How can a small protein cover an oily patch that is bordered by charges? This site on riboflavin kinase from Archaeoglobus fulgidus poses that problem: phenylalanines and leucines lie along a helix, among acidic and basic side chains that are costly to bury unpaired.

Target sequence: MVRDIKTFKFFEVLLIYEMLEVLKALAMMNATRKVVKISSKELAEHIGQSLQTAARKLKELEDEGLIDRTLTKDGQFVVITEKGKQLLYKEYMDYKKIFDDEGTIKIKGEVFSGVGEGRYYVSLEGYRKQFREKLGFDPYPGTLNLRIPKEEMYFRRRLDEERGILIEGFSTEDRTFGEVKAFKCRINGIEGAIVIPKRTHYPAEILEVISPVKLRDKLGLKDGDFVEVEVIL

Starting minibinder: NRDDFNEFARMQAREFADEAEAEIRELAREHALSPDPDPETARLIAELRKLLAEMRELVARGASIDDYLSVYLRFRRVFRKF

In silico complex, binder last:
């Protein structure tokens, strides 16, 4: 059923790099953020190709669903689609990996308010003892909740592949609590840790961060603010 | 230099054409053996054969990488429908 183009590898690789070159040129002209007026001549000058070649490559990007294009009497208007952004995000994430490769990665997330259940779980002695022993701090009873945007999900998913620090499950008389995978981190130089329960139903874009301090108060954060988390792998 | 790269691309286009021919032959065989052959599948196979012929003509006369890529892209779009 699924036929892919793996046997045609040379041309696939070359085509991808050619499309990325044109997408980057358009992105440098802000076509990822808004619909922008871009002539084929401007593109041709940027990529060092003929007007005819630039026009053809724009048509090819449109046919591949990487851009949307509108031709009007006032000019040509272009925006990069979500599919086109995904190709650019792959390149950006590769460069982040290269520059963050000293055993850390940086992930951006948007602050939001949870329902307060993090306070309960972080306060459980079965977890707190292990946080002290394995992470080196006694956490403030609560979590900073982050929603990871689509463009950062490559790095978020990398945490699933990394071993991390195992916080073992335990039982009380009333119930059993599961394993948690942790990663030490910093937010604006402040010590913390990402905590990821091992259950598979947790939304992948949601991260919880614990810290010896209340990060919201210490950093003056409110819902909708973005933070960069430096994660130690 | 560009002349060396175009000759390398020509060699790659020849190899692509050989592989594409084998793939098209297999698609045609599977279609011919189908108890309820889909006319759209036959049309797509004919389109692939046309594009293969275009690539072989480019290889025979020698062409630029852009020429090979243009034919490859059109072939890829049709081939993905299988």
């Amino acid at each position: 059923m699924v036929r892919d183009i793996k046997t045609f590898k040379f041309f696939e690789v070359l085509l991808i790099y050619e499309m990325l070159e044109v997408l980057k040129a358009l992105a440098m002209m802000n076509a990822t953020r808004k619909v922008v007026k871009i002539s084929s001549k401007e593109l041709a000058e940027h990529i060092g190709q003929s007007l005819q070649t630039a026009a053809r490559k724009l048509k090819e990007l449109e046919d591949e669903g990487l851009i949307d294009r509108t031709l009007t009497k006032d000019g040509q208007f272009v925006v990069i689609t979500e599919k086109g952004k995904q190709l650019l995000y792959k390149e950006y994430m590769d460069y982040k990996k290269i520059f963050d490769d000293e055993g850390t990665i940086k992930i951006k997330g948007e602050v939001f308010s949870g329902v307060g259940e993090g306070r309960y779980y972080v306060s459980l002695e079965g977890y707190r003892k292990q946080f002290r022993e394995k992470l080196g701090f006694d956490p403030y009873p609560g979590t900073l909740n982050l929603r990871i945007p689509k463009e950062e999900m490559y790095f978020r998913r990398r945490l699933d592949e990394e071993r991390g620090i195992l916080i073992e499950g335990f039982s009380t008389e009333d119930r059993t609590f599961g394993e948690v995978k942790a990663f030490k981190c910093r937010i604006n130089g402040i010590e913390g840790a990402i905590v990821i329960p091992k259950r598979t139903h947790y939304p992948a874009e949601i991260l919880e961060v614990i810290s010896p301090v209340k990060l919201r108060d210490k950093l003056g954060l409110k819902d909708g603010d973005f933070v960069e988390v430096e994660v130690i792998l | 230099n560009r002349d060396d790269f175009n000759e390398f691309a020509r060699m790659q286009a020849r190899e692509f054409a050989d592989e594409a021919e084998a793939e098209i032959r297999e698609l045609a065989r599977e279609h011919a053996l189908s108890p309820d052959p889909d006319p759209e599948t036959a049309r797509l196979i004919a389109e692939l054969r046309k594009l293969l012929a275009e690539m072989r003509e480019l290889v025979a006369r020698g062409a630029s990488i852009d020429d090979y890529l243009s034919v490859y892209l059109r072939f890829r779009r049709v081939f993905r429908k299988f």

The binder faces the site with helices 1 and 3. All structures and changes in binding here are predictions, not measurements. Each mutant is built on the best design so far, called the reference, and residues belong to the binder unless assigned to the target.

## Mutant 1

Q: What do the helix 1 swaps F16Y and E19G do?

A: The mutant ranks level with the reference. Tyr16 keeps target Phe8 but trades target Phe11 for Ile5, while Gly19 gives up target Phe8. New packing on target Phe10 may compensate. Neither swap is kept.

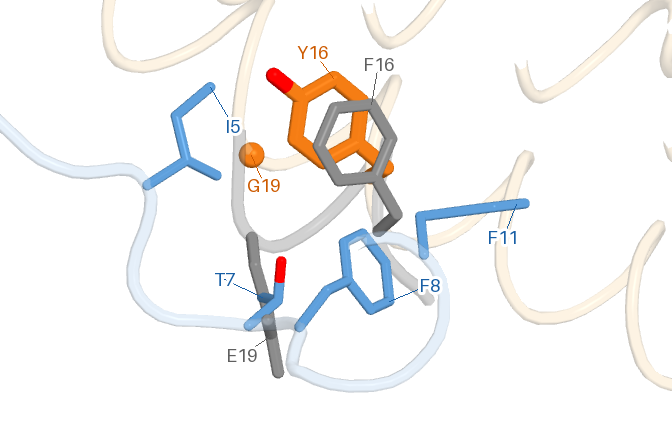
F16Y and E19G (old side chains gray, new orange) beside target Ile5, Phe8 and Phe11 (blue). In every panel, a dashed line is a polar contact in that particular model; the text counts only contacts that most of the models share.

## Mutant 2

Q: How does A13L in helix 1 fare with D66Q in helix 3?

A: It ranks lower and is dropped. Leu13 meets target Phe11 as alanine does. Gln66 replaces a like-charge encounter with target Glu18 by hydrogen bonds to target Glu18 and Arg56. That looks favorable, but packing lost elsewhere on target Phe8 and Phe11 may outweigh it.

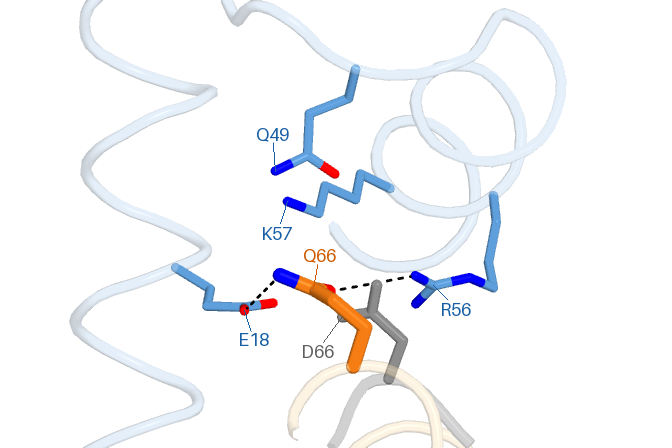
D66Q with target Glu18, Arg56 and Lys57.

## Mutant 3

Q: What follows from Q12L, F75N, F79S and F82M?

A: The predicted effect is negative, and the reference stays. No reliable placement of the binder emerges. In the reference, Phe75 and Phe79 of helix 3 cover target Phe8, a job that small polar residues probably do poorly.

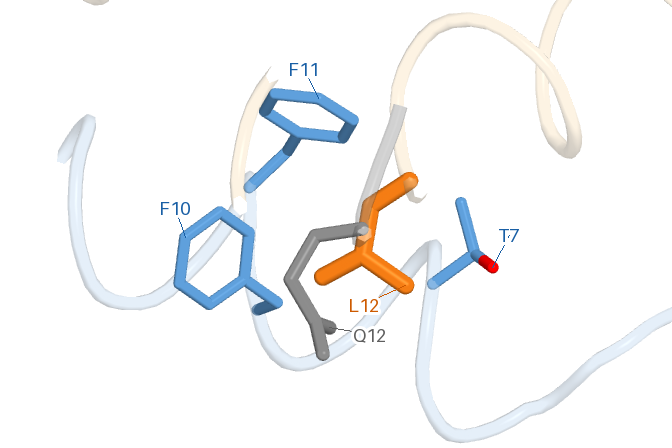
Q12L near target Thr7, Phe10 and Phe11.

## Mutant 4

Q: And from A13M, Y72M, L73N and F82E?

A: This mutant scores below the reference and is discarded. Its docking is too uncertain to interpret. The swaps remove the Tyr72 ring from target Phe8 and Phe11, and Leu73 from target Leu15, plausibly eroding the hydrophobic face of helix 3.

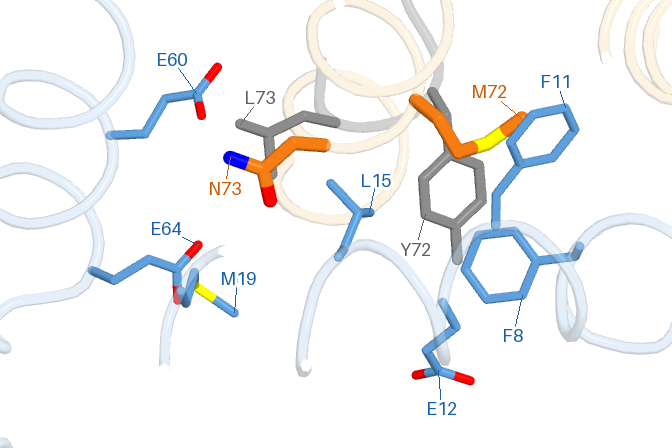
Y72M and L73N amid target Phe8, Phe11, Glu12 and Leu15.

## Mutant 5

Q: Do A20S and F75M matter?

A: The ranking hardly moves, so neither is adopted. Position 20 in helix 1 only grazes the target either way. Met75 loses the ring's contact with target Phe8, perhaps offset by new helix 1 contacts with target Lys6 and Phe10.

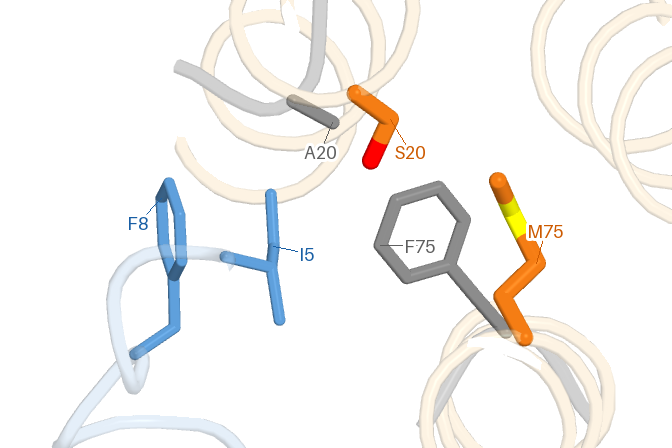
F75M and A20S beside target Ile5 and Phe8.

## Mutant 6

Q: What happens with F8Q in helix 1 and Y72F in helix 3?

A: The modelled interface improves, making this the reference. Phe72 gives up target Ile5 and tyrosine's hydrogen bond to target Glu12, but adds target Leu15 while holding target Phe8 and Phe11. Gln8 largely withdraws from target Phe10. A plain ring may suit the oily surroundings of position 72, though neither swap is tested alone.

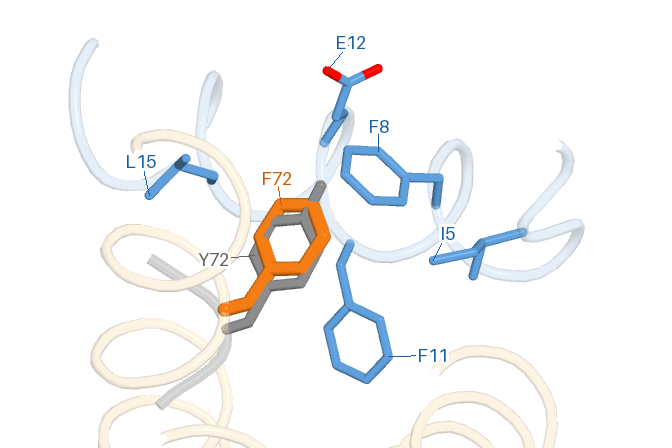
Y72F among target Phe8, Phe11, Glu12 and Leu15.

## Mutant 7

Q: Where do A9V, F72Y, L73R and V78I leave the design?

A: It is predicted to bind worse, so the reference holds. Val9 reaches target Phe10 and Leu14, Tyr72 again bonds to target Glu12, and Ile78 stays clear. Arg73 exchanges packing on target Leu15 and Met19 for salt bridges to target Glu60 and Glu64. The polar gains may not repay the lost hydrophobic cover.

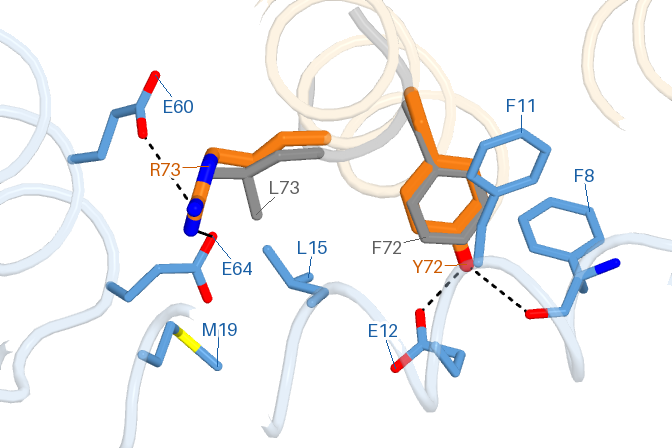
F72Y and L73R with target Glu12, Leu15, Glu60 and Glu64.

## Mutant 8

Q: What about D36E in a loop, plus D66S, L73A and F79Y in helix 3?

A: The mutant ranks higher and becomes the reference. Ser66 hydrogen-bonds to target Arg56, shedding both aspartate's salt bridge to target Lys57 and its likely repulsion from target Glu18. Ala73 retains only target Leu15, Tyr79 keeps target Ile5 and Phe8, and Glu36 lies outside the interface. Charge relief may contribute, although it is not sufficient in mutant 2.

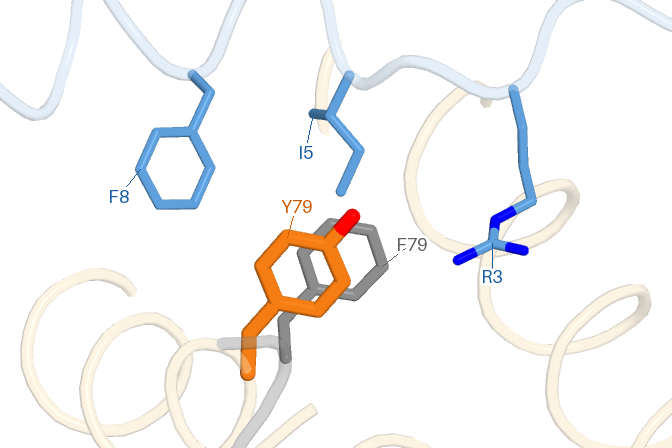
F79Y beside target Arg3, Ile5 and Phe8.

## Mutant 9

Q: How does A20S do alongside R80N?

A: The predicted effect is neutral, and both are left behind. Ser20, like alanine, just brushes target Ile5. Asn80 in helix 3 forfeits a salt bridge to target Glu64, suggesting that this particular bridge is dispensable.

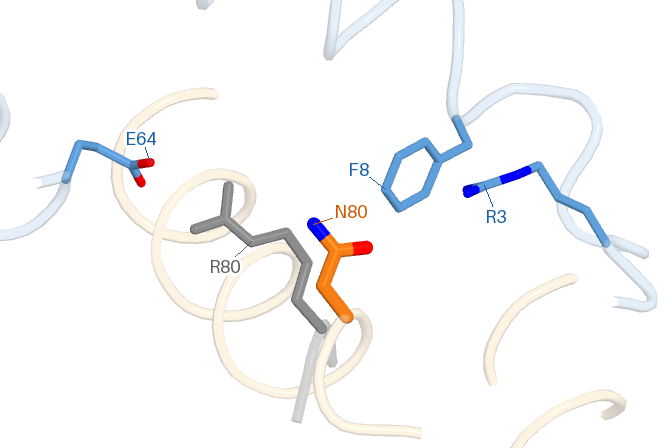
R80N with target Arg3, Phe8 and Glu64.

## Mutant 10

Q: What comes of D3E, Q12E, E15R and F75M?

A: The modelled interface deteriorates, and the reference is unchanged. In helix 1, Glu3 remains unengaged, Glu12 still meets target Phe10 and Phe11, and Arg15 still meets target Thr7. Met75 loses target Ile5. Placing a charge against two aromatic rings is one possible cost.

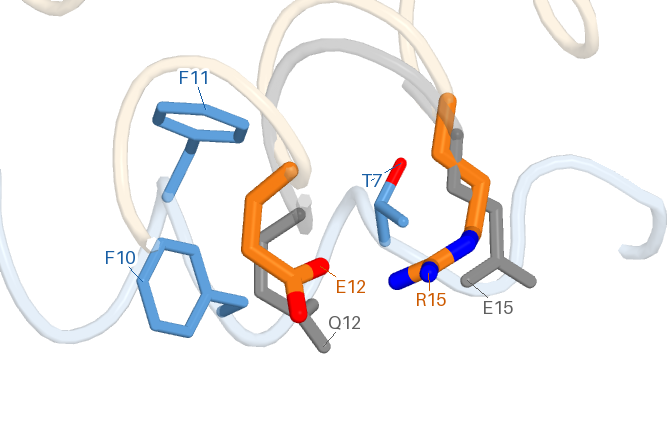
Q12E and E15R near target Thr7, Phe10 and Phe11.

## Mutant 11

Q: How do A9I, F16L, E23Q and I65W compare?

A: Together they score below the reference and are set aside. Ile9 gains hydrophobic contacts, but Leu16 shifts from target Ile5 toward target Thr7 and Phe8. Gln23 loses the salt bridge to target Arg3, and bulky Trp65 leaves target Leu14. Any of these losses could matter.

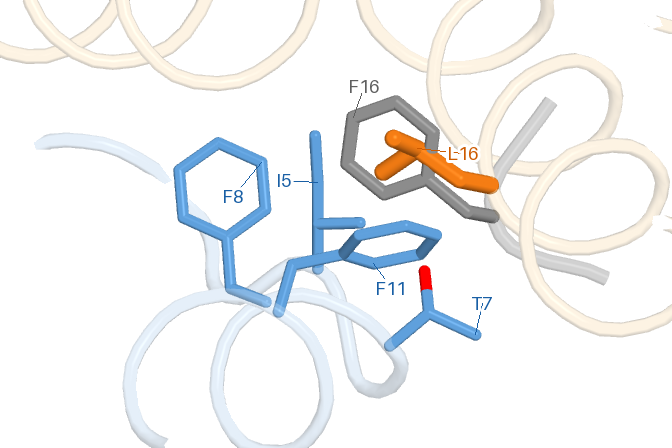
F16L among target Ile5, Thr7, Phe8 and Phe11.

## Mutant 12

Q: What do two tyrosines, E19Y and R80Y, bring?

A: The mutant ranks far lower and is rejected. In the reference, Glu19 hydrogen-bonds to the backbone of target Lys6 and Thr7 and to that threonine's side chain. Tyr19 instead rests against target Arg3, Asp4 and Phe8, and the binder shifts. Tyr80 loses target Glu64, but mutant 9 tolerates that loss, so suspicion falls on the missing Glu19 bonds or the added bulk.

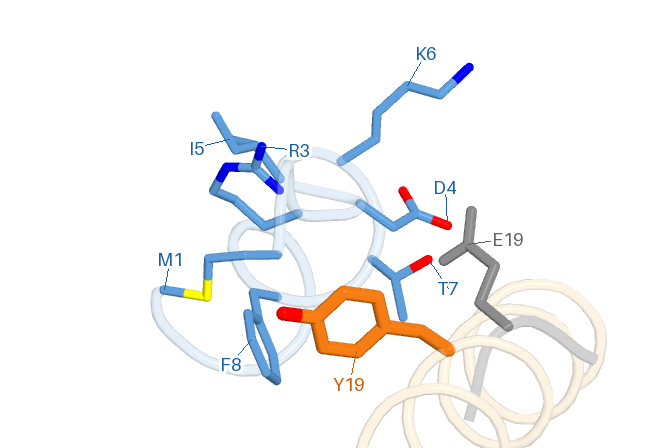
E19Y with target Arg3, Asp4, Lys6, Thr7 and Phe8.

## Mutant 13

Q: Do Q12N, E26R, T41R and I65L change the picture?

A: The mutant scores about the same and is not retained. Asn12 preserves contact with target Phe10 and Phe11, as Leu65 does with target Leu14. Arg41 in helix 2 has no target partner, and Arg26 gains a salt bridge to target Asp4 without evident net benefit.

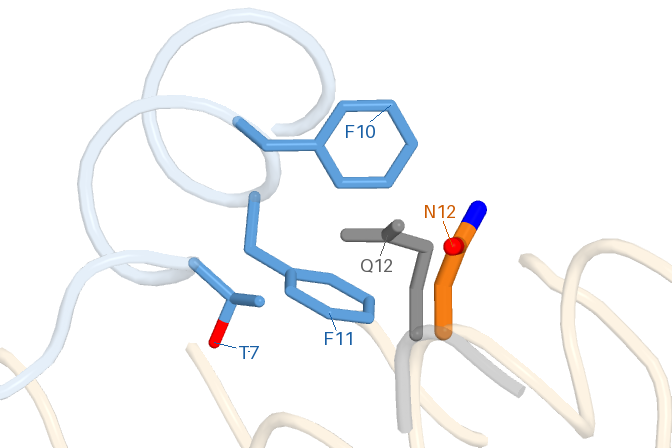
Q12N beside target Thr7, Phe10 and Phe11.

## Mutant 14

Q: What results from A9V, E26R, A53P and R80N?

A: This mutant is predicted to bind slightly better and takes over as the reference. Val9 lies against target Phe10 and Phe11, where alanine scarcely reaches. Asn80 trades the bridge to target Glu64 for a hydrogen bond to target Arg3. Arg26 and Pro53 make no lasting target contact. The extra packing may help, though larger residues at position 9 do not rescue mutants 7 and 11.

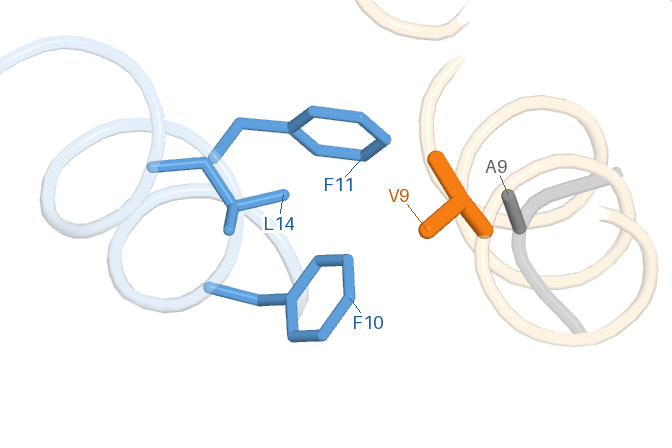
A9V near target Phe10, Phe11 and Leu14.

## Mutant 15

Q: What is the effect of Q12L, L69I, R76N and N80Y?

A: The predicted effect is negative, so none is kept. Leu12 and Ile69 retain their predecessors' partners, while Tyr80 moves from target Arg3 to target Phe8. Asn76 in helix 3 loses arginine's salt bridges to target Glu12 and Glu64, a plausible cause.

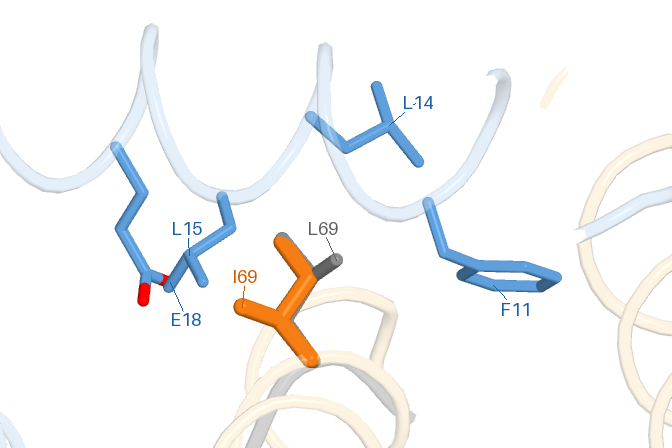
L69I with target Leu14, Leu15 and Glu18.

## Mutant 16

Q: How does the design respond to E19V, L69N, F72L and R76D?

A: It scores far below the reference, which stands. The bound arrangement cannot be modelled with confidence. Valine cannot form Glu19's hydrogen bonds, Asn69 and Leu72 offer less hydrophobic surface, and Asp76 would face target glutamates, so several penalties probably combine.

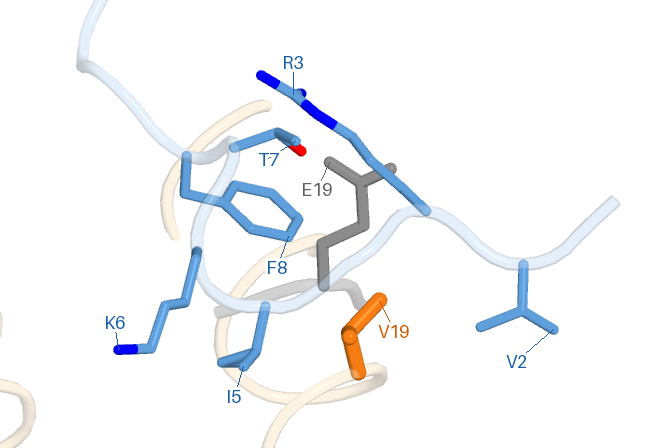
E19V beside target Ile5, Lys6 and Thr7.

## The resulting design

The best design is mutant 14, which carries F8Q, A9V, E26R, D36E, A53P, D66S, Y72F, L73A, F79Y and R80N. It ranks far higher than the start, and its predicted interface is moderately confident.

Final sequence: NRDDFNEQVRMQAREFADEAEAEIRRLAREHALSPEPDPETARLIAELRKLLPEMRELVARGASISDYLSVFARFRRVYNKF

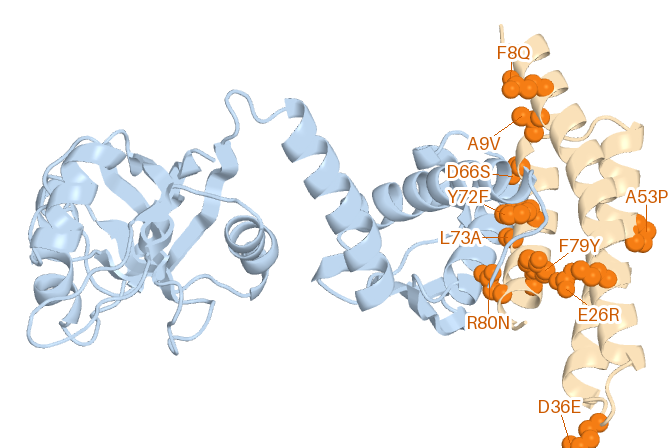
The final complex, with the target pale blue, the binder pale orange and side chains that differ from the start as orange spheres.

## What this target wants

Because the swaps come in groups, lessons about single positions are inferences. The predictions favor a hydrophobic center: Phe72 against target Phe8, Phe11 and Leu15, flanked by Leu69 and a small Ala73. Val9 covers target Phe10 and Phe11, while rings at 16, 75 and 79 gather around target Ile5.

Around that center, they favor well-matched polar groups: Glu19 bonding to target Lys6 and Thr7, neutral Ser66 by target Glu18 and Arg56, and arginines at 76 and 77 facing target Glu12, Asp63 and Glu64. Position 80 can do without its salt bridge.

They disfavor combinations that put polar or charged residues at 69 or 73, strip the rings from both 75 and 79, remove the positive charge at 76, or replace Glu19 with tyrosine or valine once its hydrogen bonds have formed.